# Fitting a nanobody to an arginine-rich face of MalT

Arginine is a complicated thing to bind. Its tip carries a positive charge and donates hydrogen bonds, while its flexible stem is hydrocarbon, so a partner can approach it in several ways. Our target, the HTH-type transcriptional regulator MalT from Micromonospora, poses this problem across helices and loops where arginines mix with polar and greasy side chains.

The target sequence, possibly a single domain of the protein: MSDLVRGADERRADEPPKRPAGPERTLDEPLTERELTILRYLQSILSNVEIASELSLSVNTVKTHVRNIYRKLDATRRREAVRRARELRLI

The starting nanobody: QVQLQESGGGLVQAGGSLRLSCAASGNTSSINYYGWYRQAPGKEREFVAGIIGRVPFYADSVKGRFTISRDNAKNTVYLQMNSLKPEDTAVYYCAATLRGSTRKYWGQGTQVTVSS

Backbone model:
């Protein structure tokens, strides 16, 4: 692993910058790995059809995941889901 | 299997511009997402801008001022930051994920300091 240091001490070069390892706040039911992947795509302007194409899933499968994401995040629309996910550091 | 290295940070006066670069190495052909995040002292890391394929998207606080782009031939993603404000001061981190994976790879960060 090759690390380049900008300015300060160069130390061990084996880790990425750390994120706080906090628990998921307010989520009674955690997102699955597929739901997290789709949530990342929801940050874009891609439609559910386009997300399905990118992930090689059916549109109905994507819609099901999006519905579950909204329920778990207590959101009613895409922009709200993305905002809450960012506040919770899920994305 | 993916390494990211940010560059281009520095000290700039308010209203100025900087261009950050993030060079990717390793299994770069499988990368389908790049993101820029930032962390100011005493604050949590926050999303700034991302790009999936060729589709960019931005946090509301930077829309119209920052532009993300990528050069696939150089395996590099850029963040052009215009009209910089002191509130943009932070360490900026590049992140990437591979197609079909939730794992993020992170760079080491580059300091951006905006003075009045």
């Amino acid at each position: 692993m090759s690390d380049l240091v900008r300015g300060a001490d160069e130390r061990r070069a084996d880790e990425p910058p750390k994120r706080p390892a906090g628990p998921e706040r307010t989520l009674d039911e955690p997102l699955t790995e597929r739901e997290l992947t789709i949530l990342r795509y929801l940050q874009s302007i891609l439609s559910n059809v386009e997300i399905a194409s990118e992930l090689s899933l059916s549109v109905n499968t994507v819609k099901t995941h999006v519905r579950n994401i909204y329920r778990k995040l207590d959101a009613t629309r895409r922009r709200e889901a993305v905002r809450r996910a960012r506040e919770l550091r899920l994305i | 299997q993916v390494q990211l290295q940010e560059s281009g940070g520095g000290l700039v006066q308010a209203g100025g511009s900087l261009r950050l670069s993030c060079a990717a190495s390793g299994n770069t052909s499988s990368i389908n997402y790049y993101g820029w995040y930032r962390q100011a002292p005493g604050k949590e890391r926050e999303f700034v801008a991302g790009i999936i394929g060729r589709v960019p998207f931005y946090a509301d606080s930077v829309k119209g001022r920052f532009t993300i782009s990528r050069d696939n031939a150089k395996n590099t993603v850029y963040l052009q930051m215009n009209s910089l404000k002191p509130e943009d001061t932070a360490v900026y981190y590049c992140a990437a994920t591979l197609r079909g994976s939730t794992r993020k790879y992170w760079g080491q960060g580059t300091q951006v300091t905006v003075s009045s």

Residues are numbered sequentially along each chain, not by an antibody scheme. All structures here are computational predictions, and every outcome is calculated from the modelled interface rather than measured.

At the start, the nanobody uses its framework and all three binding loops, CDR1 to CDR3. Its Y33 and T97 rest against target R40, its N32 and I52 meet target Y41, and its F57 covers target Q43 and S44. Each candidate adds mutations to the working design, the best nanobody so far, and is compared with it.

## Y33→G and F57→M

With Y33→G in CDR1 and F57→M in CDR2, predicted affinity for the target worsens. Glycine removes the ring lying against target R40, and methionine puts a flexible chain where a flat ring covers target Q43 and S44. The candidate has no reliable bound structure. Lost aromatic packing is a plausible cause, though the two mutations cannot be separated.

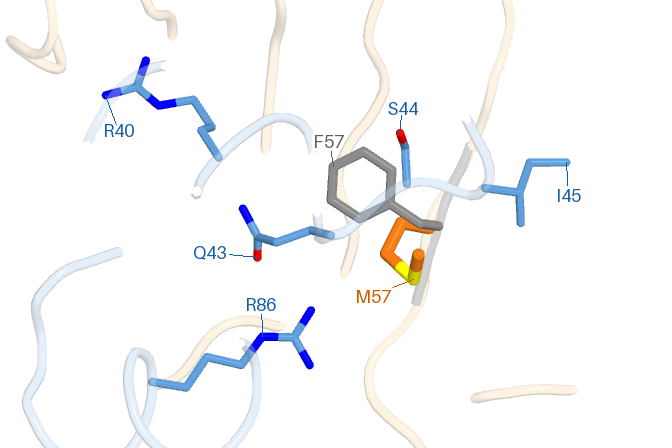
F57→M overlaid on the earlier pose near target Q43 and S44, with the old side chain gray, the new one orange and target residues blue. The close-ups each come from a single predicted structure, whose polar contacts are dashed; the description keeps to bonds found in a majority of the models.

## I52→H and K104→P

For I52→H in CDR2 and K104→P in CDR3, the prediction is reduced binding. Histidine replaces a greasy contact to target Y41 with a more polar ring. Proline removes a positive charge sitting near target R19, but also constrains the backbone. The model cannot place this nanobody with confidence, so any new contacts are unknown.

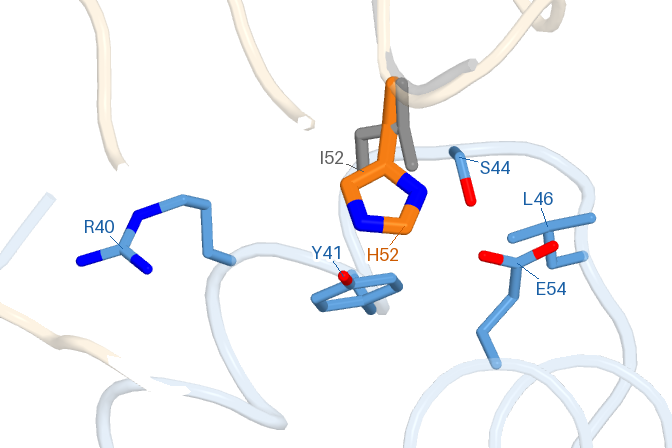
I52→H overlaid on the earlier pose, beside target R40 and Y41.

## F57→N and T97→I

Pairing F57→N with T97→I in CDR3 gives what is expected to be a far worse binder. Asparagine offers target Q43 and S44 much less surface than phenylalanine, while isoleucine adds bulk beside target R40. Either could hurt, and no dependable pose emerges to tell us which. The starting nanobody remains the working design.

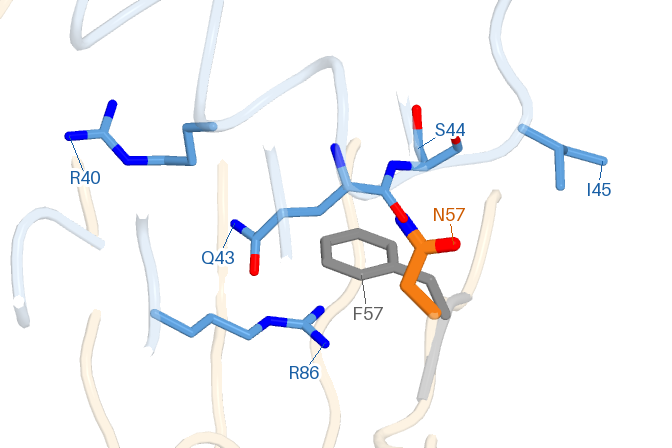
F57→N overlaid on the earlier pose, near target Q43, S44 and I45.

## T97→V and K104→Y

With T97→V and K104→Y, predicted affinity improves greatly. Valine has nearly the shape of threonine and keeps the contact with target R40, presenting a methyl in place of a hydroxyl. Tyrosine removes the like charge near target R19 and just grazes target R40 and I91. Elsewhere, the nanobody's framework Y37 now settles against target I91.

Less repulsion and more nonpolar packing may both contribute, but neither mutation can claim the gain alone. Both enter the working design.

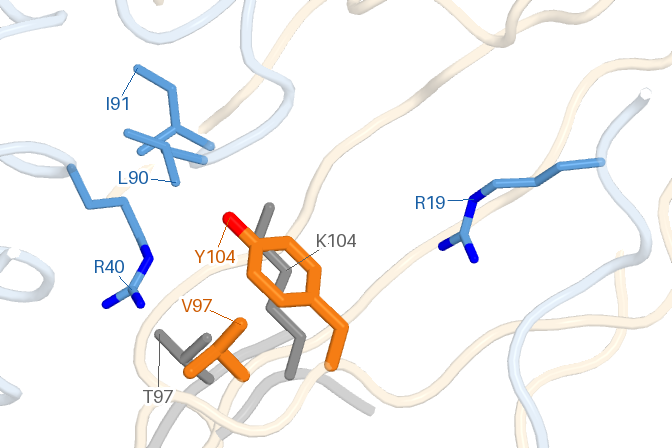
K104→Y and T97→V with target R19, R40, L90 and I91.

## N32→H, Y58→L, V97→E and R103→V

The computed call on N32→H, Y58→L, V97→E and R103→V is sharply reduced binding. In the working design, N32 hydrogen-bonds to target Y41, Y58 in CDR2 brushes target R86, and V97 leans on target R40. R103 in CDR3 holds target D14 through a salt bridge and a hydrogen bond to its backbone.

Glutamate might seem a natural partner for R40, but no credible complex appears to support that pairing. With so much changed at once, the cause stays open.

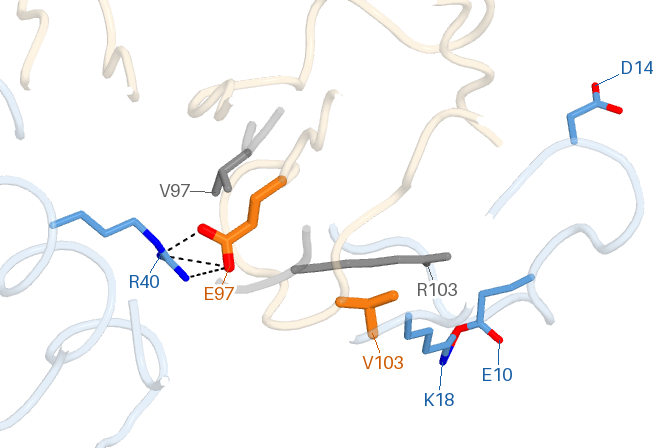
R103→V and V97→E with target D14 and R40.

## Y104→F

Y104→F alone yields a much poorer binder in the prediction. Only a hydroxyl is removed, and the ring still skims target R40. However, its light touch on target I91 disappears, as does the packing of nanobody Y37 on that residue. The hydroxyl may help position this edge of the interface, although its own faint contacts hardly explain so large a loss.

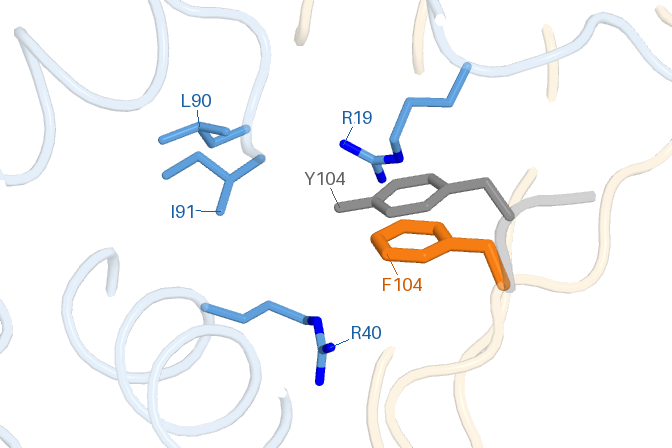
Y104→F among target R19, R40, L90 and I91.

## Y33→F

After Y33→F, modelled affinity falls. Phenylalanine still lies against target R40, but the nanobody shifts and its Y37 parts from target I91. A ring appears sufficient for the local contact, while the full tyrosine may help hold the overall orientation.

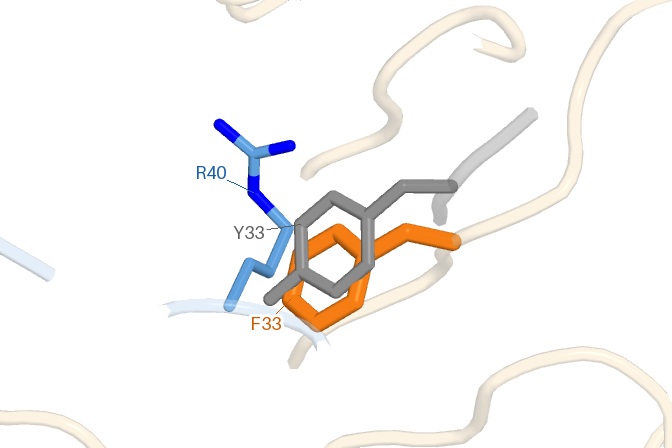
Y33→F beside target R40.

## Y104→I

For Y104→I, the prediction is much weaker binding. The pose moves, and isoleucine makes only glancing contact with target R12 and D14, in place of R40 and I91. Nanobody Y37 again loses target I91.

Isoleucine and phenylalanine are both uncharged, so the absence of lysine's charge seems insufficient to explain tyrosine's value here. The working design keeps Y104.

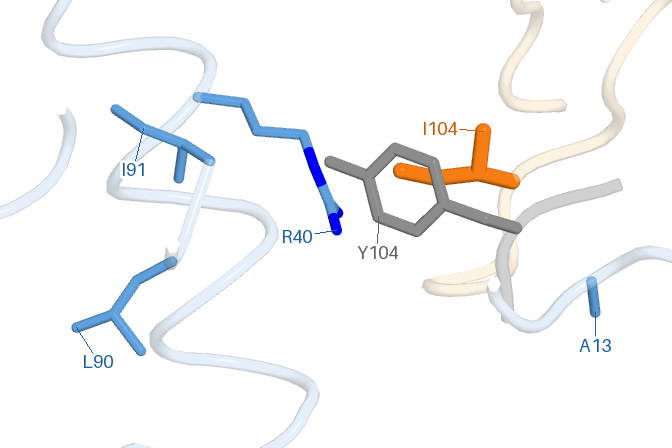
Y104→I with target A13, R40, L90 and I91.

## I52→T, Y58→F, V97→F and R103→Y

Together, I52→T, Y58→F, V97→F and R103→Y are expected to make a far worse binder. Threonine shrinks a side chain that now touches both target R40 and Y41, while phenylalanine at 97 needs much more room beside R40. Nanobody position 58 loses a hydroxyl near target R86, and position 103 loses the charge that pairs with target D14. Crowding and lost contacts are reasonable guesses, but there is no trustworthy pose to check them against.

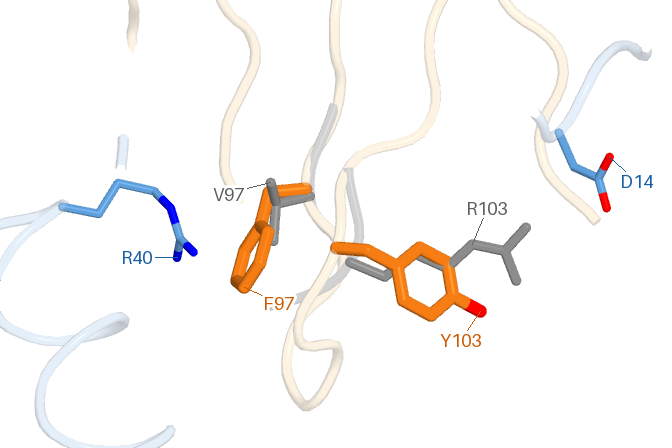
R103→Y and V97→F overlaid on the earlier pose, with target D14 and R40.

## V55→L

With V55→L in CDR2, predicted affinity improves. Both side chains rest on L46, in a loop of the target, and the nanobody adjusts its position. Leucine reaches one carbon farther, which may let the two greasy surfaces fit more closely. L55 joins the working design.

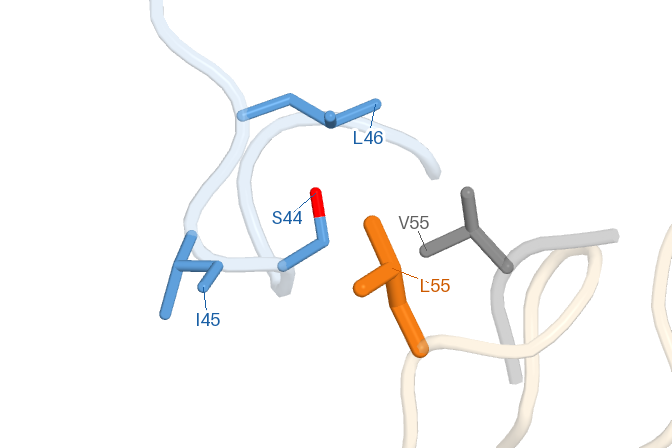
V55→L beside target S44, I45 and L46.

## P56→E, A59→S, R99→K and T102→I

The computed call on P56→E, A59→S, R99→K and T102→I is enhanced binding. In CDR3, T102 packs against target E33 in the working design, whereas isoleucine reaches both E33 and L36 on that helix. The pose shifts, and nanobody L55 gains contact with target S44.

Nanobody positions 56 and 99 have no persistent partner before or after, and 59 only brushes target R86. Broader packing by I102 is therefore an appealing explanation, though it is not isolated. All four mutations carry forward.

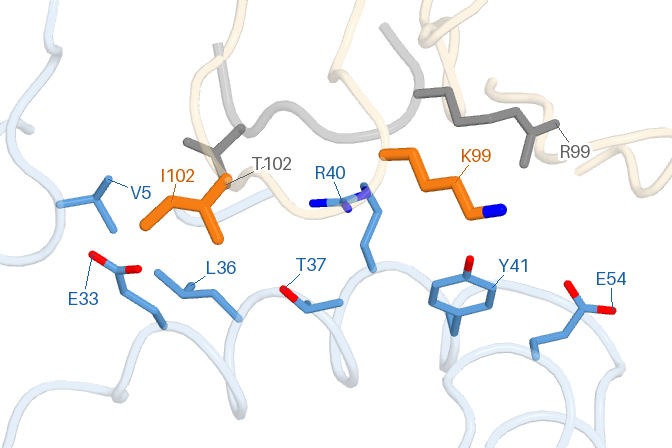
T102→I and R99→K with target E33, L36, T37 and E54.

## I52→L, S59→A, V97→T and I102→T

Combining I52→L with the reversions S59→A, V97→T and I102→T gives a much worse predicted binder. Leucine keeps target R40 and Y41, and position 59 stays in faint contact with target R86. T97 hardly reaches R40, however, and T102 sits on target L36 and R40 instead of E33 and L36.

In the shifted pose, nanobody L55 gains target Y41, but nanobody N32 loses its hydrogen bond to that tyrosine. That loss and the looser fit at 97 may account for the decline.

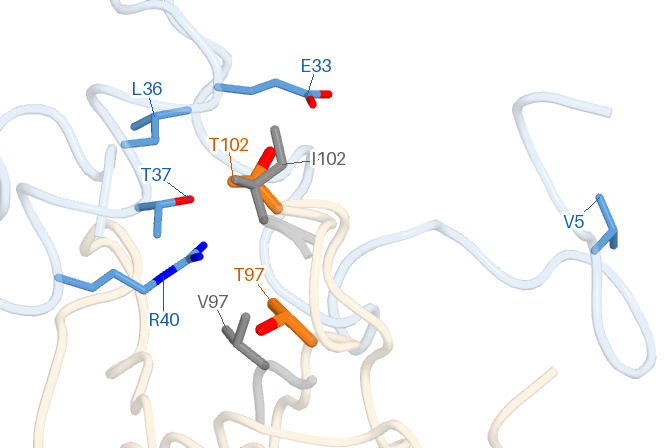
I102→T and V97→T with target E33, L36 and R40.

## F57→R and R103→Y

With F57→R and R103→Y, computed affinity drops steeply. R103 has no lasting target contact in the current working design, so suspicion leans toward position 57, where a positive charge replaces the ring over target Q43 and S44. That could suit an arginine-rich surface poorly, but the binding mode is too uncertain to confirm it.

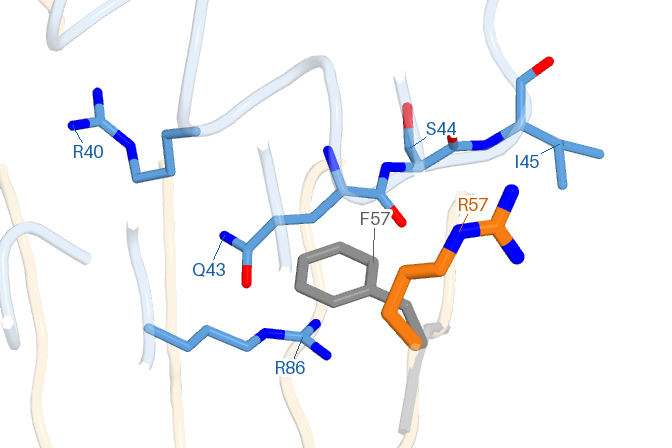
F57→R overlaid on the earlier pose, near target R40, Q43, S44 and R86.

## V97→L and S101→L

For V97→L and S101→L, both in CDR3, the prediction is greatly reduced binding. Valine fits against target R40, and serine lightly touches target T37 and R40. With both enlarged, the model finds no convincing placement. Two leucines may be more than the space along this helix can accept.

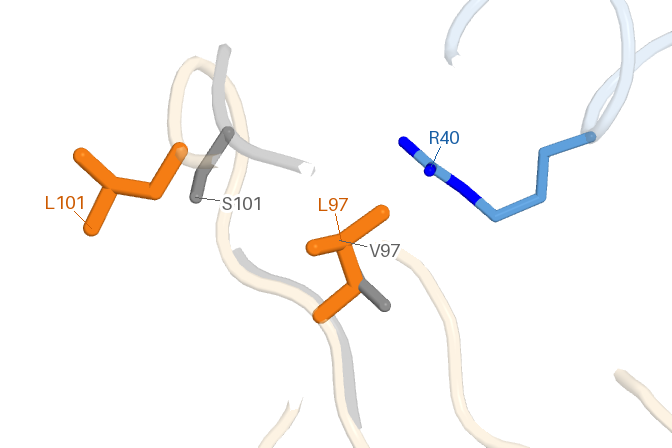
V97→L and S101→L overlaid on the earlier pose, beside target R40.

## F57→M and I102→V

F57→M with I102→V is expected to be a far weaker binder. Methionine still meets target Q43 and S44, and valine still meets target E33 and L36. Yet the nanobody moves, bringing its framework R45 against target R89 and breaking the hydrogen bond from its N32 to target Y41. Keeping the same neighbours apparently does not guarantee the same fit.

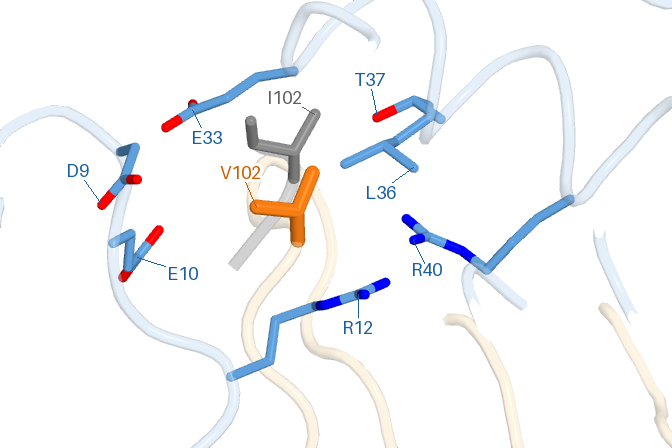
I102→V with target E33, L36, T37 and R40.

## Y33→A

After Y33→A, predicted affinity worsens greatly. Alanine leaves only a methyl where the ring lies against target R40, and no reliable complex results. Phenylalanine keeps that contact at a smaller cost in an earlier working design, which suggests that both ring and hydroxyl matter.

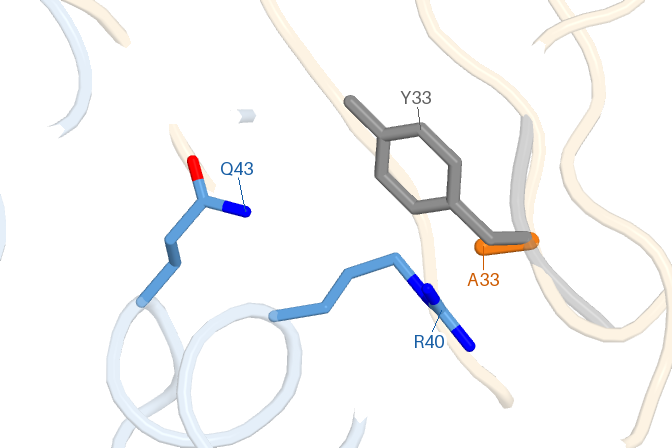
Y33→A overlaid on the earlier pose, with target R40 and Q43.

## I52→W, L55→M, F57→N and S101→N

The computed call on I52→W, L55→M, F57→N and S101→N is much weaker binding. The CDR2 mutations disturb one continuous patch: I52 on target R40 and Y41, L55 on target S44, I45 and L46, and F57 on target Q43 and S44. S101 sits at the margin, by target T37 and R40. Tryptophan may crowd the patch while N57 leaves a gap, although the pose is too doubtful to say. The working design stays as it is.

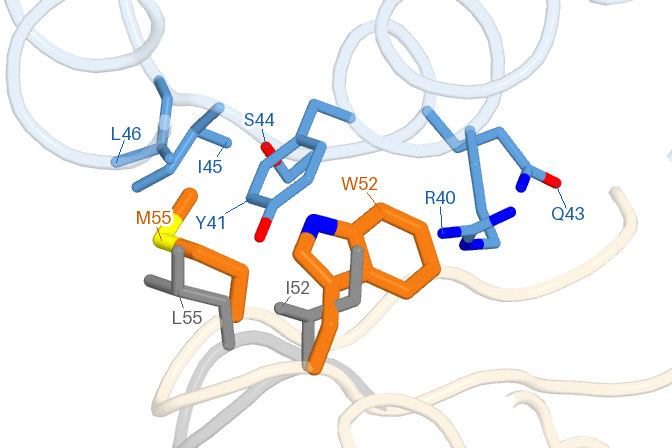
L55→M and I52→W overlaid on the earlier pose, with target R40, Y41, S44 and L46.

## The resulting nanobody

The best design carries V55→L, P56→E, A59→S, T97→V, R99→K, T102→I and K104→Y. It is predicted to bind far better than the starting nanobody, and its interface is modelled with confidence.

Its sequence: QVQLQESGGGLVQAGGSLRLSCAASGNTSSINYYGWYRQAPGKEREFVAGIIGRLEFYSDSVKGRFTISRDNAKNTVYLQMNSLKPEDTAVYYCAAVLKGSIRYYWGQGTQVTVSS

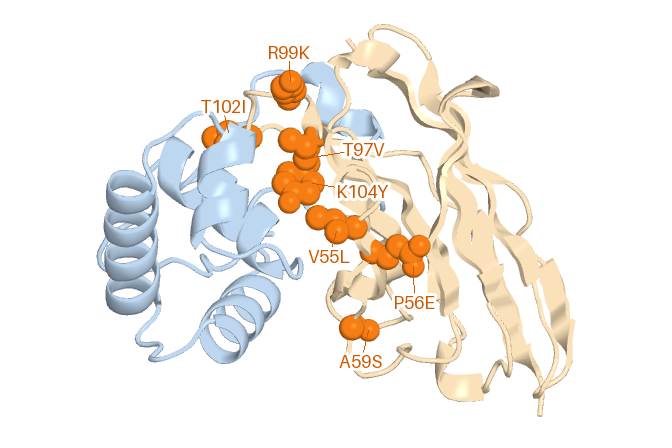
The whole final complex, with the target pale blue, the nanobody pale orange and side chains that differ from the start as orange spheres.

## What this target wants

The predictions favor surrounding target R40 with well-fitted, uncharged side chains: the nanobody's aromatic Y33, branched I52 and compact V97. Every candidate with a larger residue at 97 or a replacement at 52 fares worse, though always alongside other mutations.

On either side, they favor nonpolar packing. Nanobody L55 covers target S44 to L46, its F57 covers target Q43 and S44, and its I102 spans target E33 and L36. Of these, only leucine's benefit is shown in isolation. The framework adds Y37 on target I91, F47 on target R86, and E44, which rests on target R89 and forms a salt bridge with target R25.

The predictions also favor preserving the hydrogen bond from nanobody N32 to target Y41, and keeping tyrosine at nanobody position 104 despite its sparse contacts. They argue against trimming Y33 or Y104, trading F57 for a flexible or polar side chain, and adding bulk right beside target R40.